# Mutating an antibody Fv against a bacterial DUF1330 domain-containing protein

Target (residues unprefixed): MYLVQLLLPLYDNENRPFPGAHYRTLREELTARFGGLTAYSRAPALGLWQDEEQGQVVRDDVVVYEVMTGELDRDWWRDYRKTLKTRFRQDDLLMRAQQVEVL

Starting Fv (heavy chain H: and light chain L:, each numbered sequentially): VH: EVQLVESGGGLMRPGGSLKLSCAASGFTFSDHHMSWVRQTPEKRLEWVAYIFNDSSYKYYADTEKGRFTISRDNAKNTLYLQLSSLKIEDTAMYYCVRNDPDVDYFDYWGQGTSVTVSS VL: DIKMTQSPSSMYASLGERVTFTCKASQDVFLFVSWFQQRPGKSPKTLIYRASNLHDGVPSRFSGSGSGQDYSLTISSLEYEDMGVYFCLQDFDVPMTFGGGTKLELK

Co-folded model of the target and the binder:
Amino acid sequence: MYLVQLLLPLYDNENRPFPGAHYRTLREELTARFGGLTAYSRAPALGLWQDEEQGQVVRDDVVVYEVMTGELDRDWWRDYRKTLKTRFRQDDLLMRAQQVEVL
Amino acid sequence: EVQLVESGGGLMRPGGSLKLSCAASGFTFSDHHMSWVRQTPEKRLEWVAYIFNDSSYKYYADTEKGRFTISRDNAKNTLYLQLSSLKIEDTAMYYCVRNDPDVDYFDYWGQGTSVTVSS
Amino acid sequence: DIKMTQSPSSMYASLGERVTFTCKASQDVFLFVSWFQQRPGKSPKTLIYRASNLHDGVPSRFSGSGSGQDYSLTISSLEYEDMGVYFCLQDFDVPMTFGGGTKLELK
């Protein structure tokens, strides 16, 4: 099983909200293909700062979507990432997959 | 001036059908996603349906029952709601609502058209 | 479905008073909250979108705030034309859902 995470901004670089349709369309696309997804806000890594040297504090202004899939179609995900980069006007959209075991 | 004018409401018996219309003017209709929202006699607001500016996506509050259909004709600047298999609980004021093109929030509301379903 | 809870169902206030309305979501709605005013006999009008943004033409005495599950609308100094019912809406997820409304009346 693979867990795919998508970190999406709530605001553009000019502090303007993105259209609600962007998030609802993403939810529809992923639900149709994978049967569902989980959405949550990424909390600041404040409670994880015990010196991990990770200034990788994700802004409170993101939504994290998670998808579970048995097979990782890398070509589809690469094309989908391009679509999302255009939609959310991101030069570098964080999307990652990790292999997991469902207990 | 943004204007949304609903029409087509009326008195209906349970099981009947109605087609509501919303004539839009004062803005570029095809740039906007659109919604229907209803207000019950108890004054509760209920979202009913939402359609993309190009009709590519349609969302419904009552998807499992399939009784309502949203559509639009961008050449006529008109939004529609087909109500079928009407129930007494569908009695409400039905509002045409425009979605903002940049943020996609409900930015303008029409005056409403009344639908009453009674035996 | 995400439930939006507004309480109380009505409140009384005097002209010039600061008034705060609250709306609680049953889960995080990621700032996807709008606020609407409905004056007696009129259709709703949009006040606030995306939790804290003032819709064009809305007086600056209105403001919105909140995050997560808890959202507020504030009138800094109540005016006579502010009487009516105030609704919140979450539009993060389908079905989009409204709160039950809070009626504001003059003392």

All structures and binding outcomes here were computed, not measured.

## D to T at position H:104, F to H at position L:32

With H:T104 and L:H32, the binder was predicted to bind far worse. In the starting design, H:D104 in CDR-H3 formed a salt bridge with R24 and hydrogen-bonded to the A21 backbone, while L:F32 lay against G20 and Y23. The variant could not be placed reliably. Losing either the charge or the phenyl ring might have been responsible.

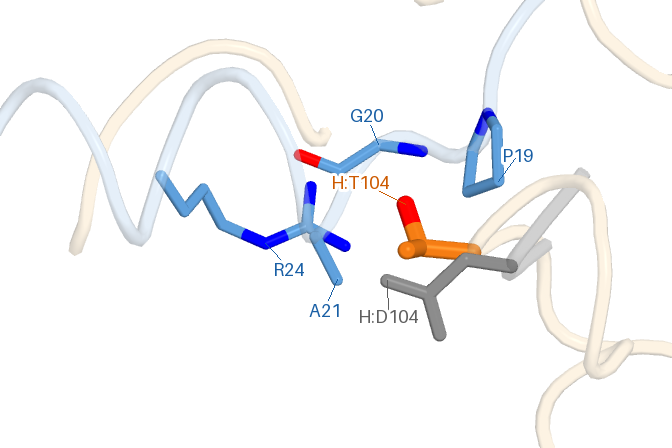
D to T at H:104, overlaid on the earlier pose near P19, A21 and R24, with the old side chain gray, the new one orange and the target blue. The close-ups each come from a single predicted structure, whose polar contacts are dashed; a bond that most other predictions lack is treated as absent in the text.

## V to W at position H:103

Tryptophan at H:103 hurt predicted binding. The valine had rested against P17 and shared a backbone hydrogen bond with G20. No dependable pose emerged, perhaps because an indole was too bulky so near the target backbone.

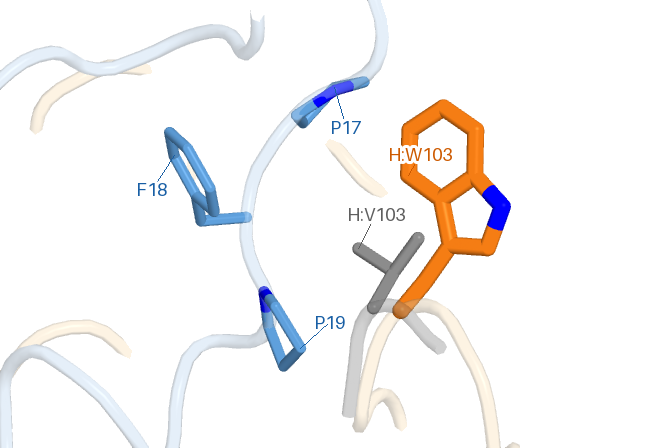
V to W at H:103, beside P17, F18 and P19.

## N to S at position H:53, M to F at position L:96

The takeaway for H:S53 with L:F96 was improved predicted binding, and this variant became the incumbent. Neither residue at H:53 touched the target consistently. L:F96 in CDR-L3 met R24 as methionine had, while H:Y57 lost contact with T25. An aromatic face can suit arginine, but neither mutation was tested alone.

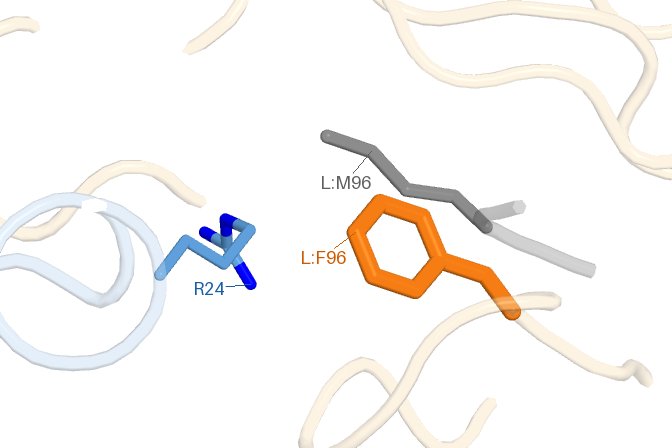
M to F at L:96, beside R24.

## V to D at position H:103, V to D at position L:94

With both aspartates, the binder was expected to bind far worse. L:V94 had made no lasting target contact, whereas H:V103 had covered P17. The pose became uncertain. A charge against proline's nonpolar ring was a plausible cost, though L:D94 may have contributed.

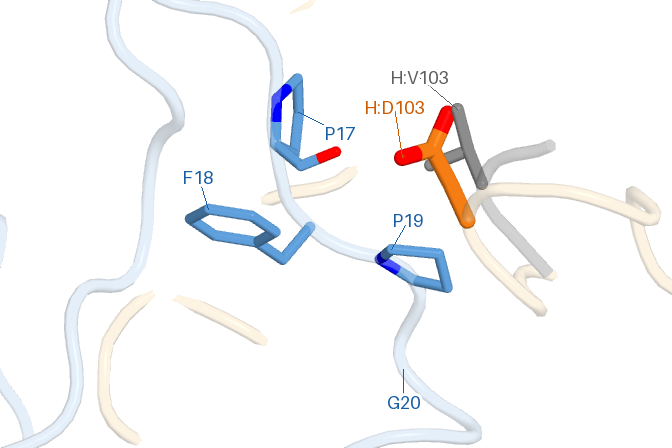
V to D at H:103, near P17 and G20.

## R to N at position L:50

Asparagine at L:50 sharply hurt modelled binding. The CDR-L2 arginine had lain along P17 and hydrogen-bonded to the F18 backbone. The variant had no trustworthy pose, and asparagine was probably too short to do both jobs.

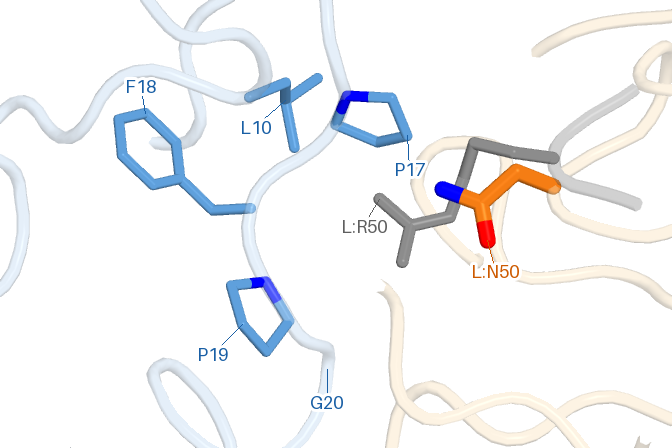
R to N at L:50, near P17 and F18.

## H to Y at position H:33, D to I at position H:104

For H:Y33 with H:I104, predicted binding deteriorated greatly. H:H33 had only grazed A21, while H:D104 had engaged both R24 and the A21 backbone. The model could not settle on a pose. Isoleucine's side chain offers neither charge nor hydrogen bonds, although the larger tyrosine could also have interfered.

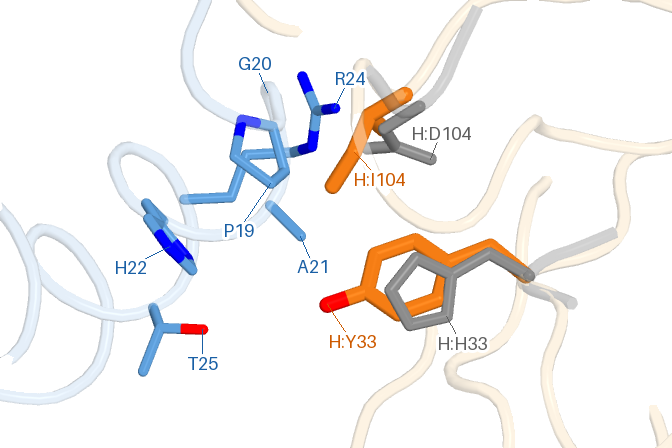
H to Y at H:33 and D to I at H:104, overlaid on the earlier pose near A21 and R24.

## V to W at position H:103, with H:S53 and L:F96 present

On this background, H:W103 was predicted to bind far worse than the incumbent. Valine's contacts with P17 and G20 again gave way to an unresolved pose, consistent with limited room there.

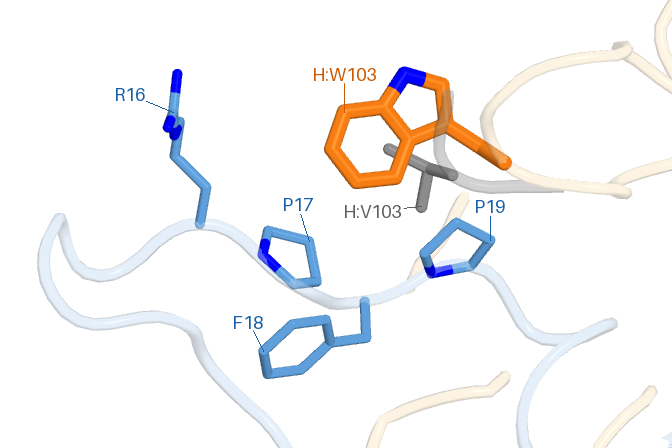
V to W at H:103, near R16, P17 and P19.

## F to Y at position H:52

Tyrosine at H:52 helped predicted binding and was carried forward. The CDR-H2 phenylalanine had simply leaned on A21. Tyrosine kept that contact and added hydrogen bonds to T25 and to the backbones of A21 and T25. The new hydroxyl probably explained the gain, anchoring the ring to the helix.

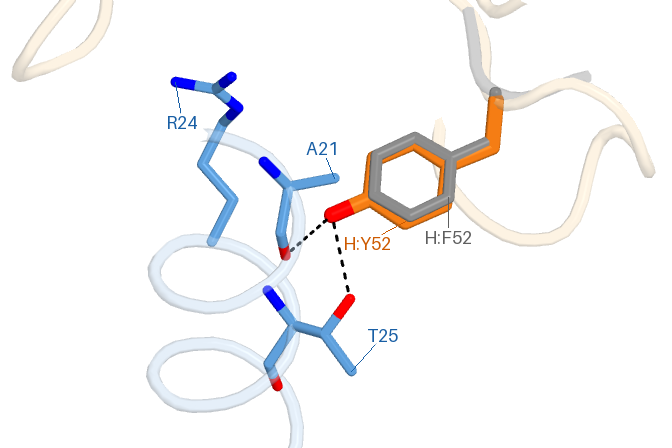
F to Y at H:52, beside A21, R24 and T25.

## L to N at position L:31, V to T at position L:94

With L:N31 and L:T94, computed binding improved, giving a new incumbent. In CDR-L1, asparagine exchanged leucine's nonpolar contact with Y11 for a hydrogen bond. Threonine brushed R24, where valine had made no regular contact. The hydrogen bond was a plausible contributor, but the mutations were not separated.

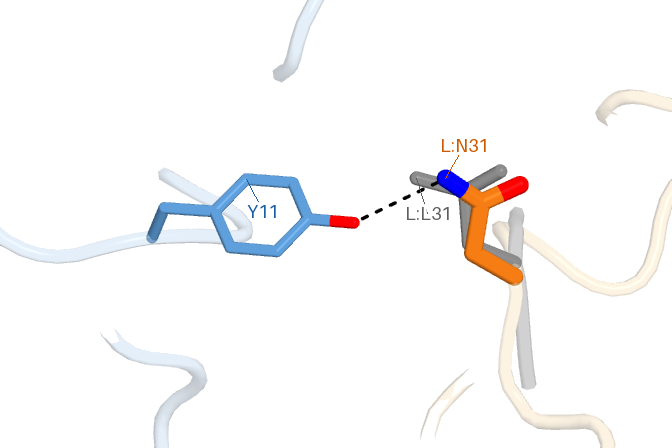
L to N at L:31, beside Y11.

## Y to I at position H:57, D to P at position L:93

With H:I57 and L:P93, the binder was expected to bind about equally well, so the incumbent stayed. Isoleucine preserved tyrosine's contact with E28. Proline gave up aspartate's hydrogen bond to Y40 and only skimmed that residue. New contacts of L:D28 with R42 and L:F92 with Y23 may have compensated.

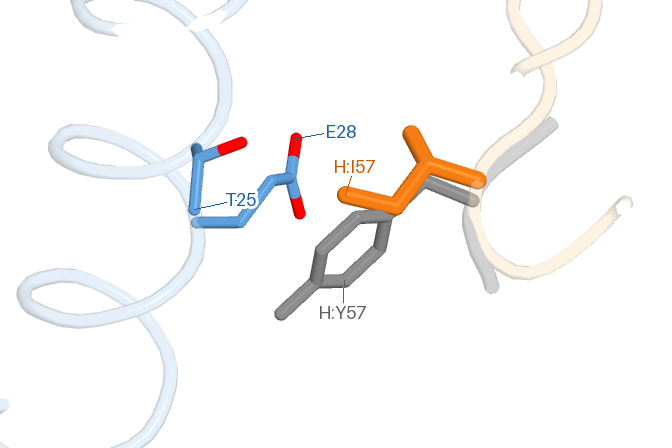
Y to I at H:57, near T25 and E28.

## Y to R at position H:59

Arginine at H:59 badly hurt predicted binding. The CDR-H2 tyrosine had lain against R24 and E28, hydrogen-bonding to the latter. Arginine formed a salt bridge with E28, but H:Y50 lost its packing against R24, and H:Y52 its hydrogen bonds to the target backbone. The ring apparently helped seat this loop, and new contacts from L:D28 and L:F92 did not compensate.

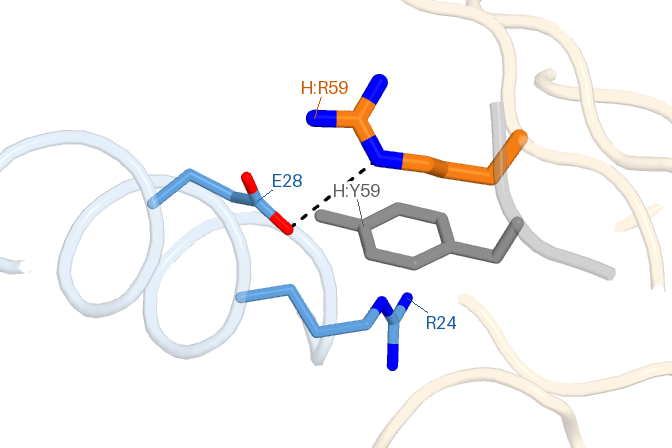
Y to R at H:59, beside R24 and E28.

## D to Q at position H:104, T to R at position L:94

For H:Q104 with L:R94, modelled binding deteriorated severely. Glutamine kept the P19 contact and hydrogen-bonded to the G20 and A21 backbones, but lacked the R24 salt bridge. L:R94 traded a faint R24 contact for a salt bridge with E28. H:Y50 no longer packed against R24, and H:Y52 lost its backbone bonds. The new ion pair seemed a poor substitute, though either mutation could have contributed.

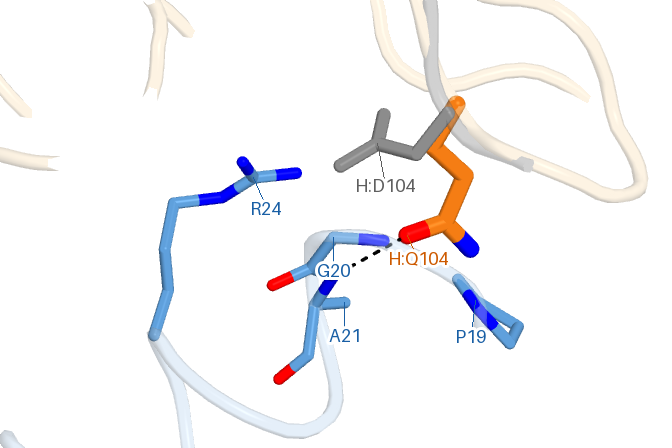
D to Q at H:104, near G20, A21 and R24.

## Y to E at position H:57

With H:E57, the binder was predicted to bind worse. Tyrosine had rested against E28, whereas glutamate put a like charge beside it. H:Y59 also lost its R24 contact and E28 hydrogen bond, suggesting that repulsion disturbed the neighboring interactions.

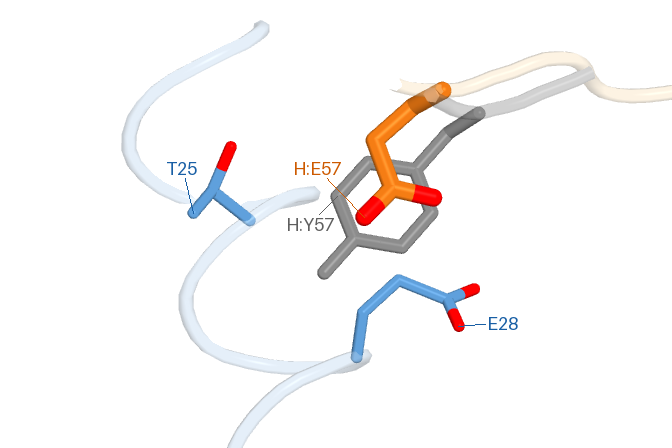
Y to E at H:57, near T25 and E28.

## Y to F at position H:52, Y to R at position H:57

Together, H:F52 and H:R57 hurt computed binding. Arginine touched T25 and E28 and formed a salt bridge with E28. Phenylalanine still met A21 but lost tyrosine's hydrogen bonds, and H:Y59 slipped off R24. Given the earlier gain from H:Y52, the missing hydroxyl was a likely cause, leaving arginine's own effect unknown.

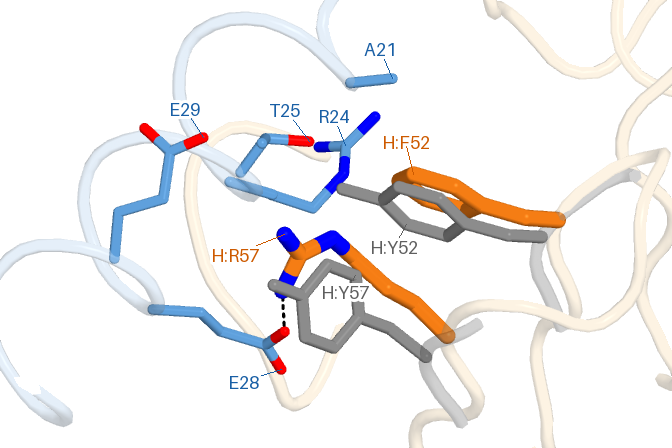
Y to F at H:52 and Y to R at H:57, near A21, T25 and E28.

## D to S at position H:104

For H:S104, predicted binding fell steeply. Serine retained the A21 backbone hydrogen bond but lost the P19 contact and R24 salt bridge. The H:Y52 bond to the T25 backbone, the H:Y59 contact with R24 and the L:N31 bond to Y11 also disappeared. This lone mutation suggested that the carboxylate steadied the wider interface, consistent with the threonine, isoleucine and glutamine variants.

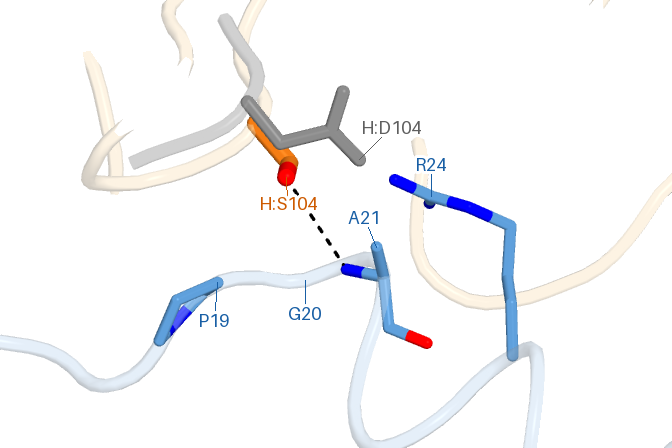
D to S at H:104, near P19, A21 and R24.

## V to Q at position H:103, F to I at position L:30

With H:Q103 and L:I30, the binder was expected to bind far worse. Glutamine still touched P17, but the backbone hydrogen bond with G20 was gone. L:F30 had spanned L10, Y40, S41, R42 and V63, whereas isoleucine reached only L10 and V63. H:Y59 also lost contact with R24. Reduced coverage of the strands and a loosened CDR-H3 could both have mattered.

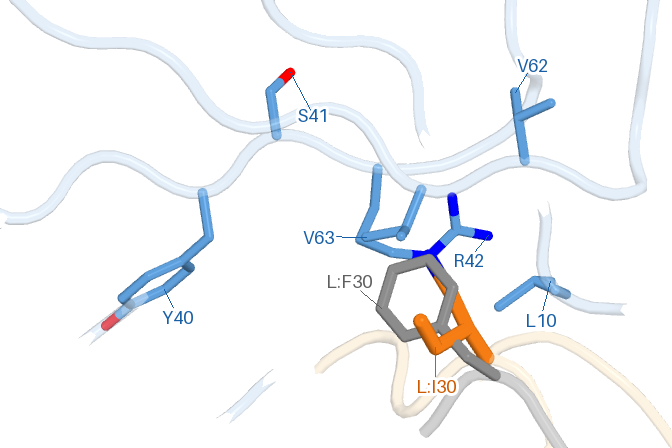
F to I at L:30, near L10, Y40, R42 and V63.

## The final design and what the target favored

The best design overall carried F to Y at H:52, N to S at H:53, L to N at L:31, V to T at L:94 and M to F at L:96. It was predicted to bind far better than the start, with a confidently modelled interface.

Final Fv: VH: EVQLVESGGGLMRPGGSLKLSCAASGFTFSDHHMSWVRQTPEKRLEWVAYIYSDSSYKYYADTEKGRFTISRDNAKNTLYLQLSSLKIEDTAMYYCVRNDPDVDYFDYWGQGTSVTVSS VL: DIKMTQSPSSMYASLGERVTFTCKASQDVFNFVSWFQQRPGKSPKTLIYRASNLHDGVPSRFSGSGSGQDYSLTISSLEYEDMGVYFCLQDFDTPFTFGGGTKLELK

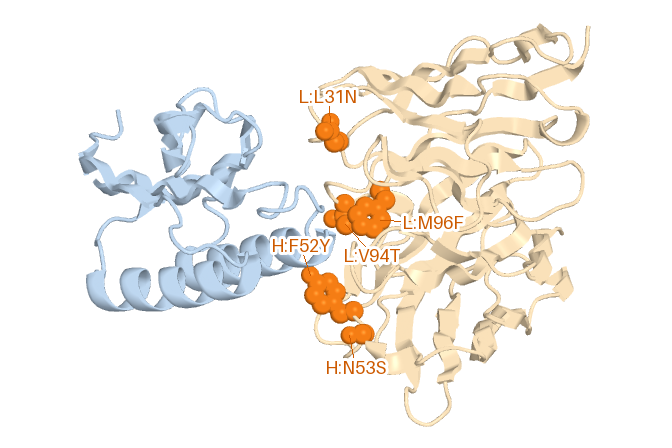
The final complex, with the target pale blue, the binder pale orange and the mutated side chains as orange spheres.

The predictions favored a binder organized around the target's R24, with aspartate at H:104 for the salt bridge and aromatic rings at H:50, H:59 and L:96 around it. Along the same helix, they favored tyrosine at H:52 for hydrogen bonds to A21 and T25. The loop from P17 to P19 suited a compact, nonpolar valine at H:103 and a long hydrogen-bond donor, arginine, at L:50. On evidence from paired mutations only, they also favored a broad ring at L:30 over the strands, phenylalanine at L:32 against Y23, and asparagine at L:31 facing Y11.

The predictions argued against removing the charge at H:104, adding bulk or polarity at H:103, shortening L:50, or placing an acid at H:57 beside E28. Every variant that gained a salt bridge to E28 also lost established contacts and was predicted to bind worse.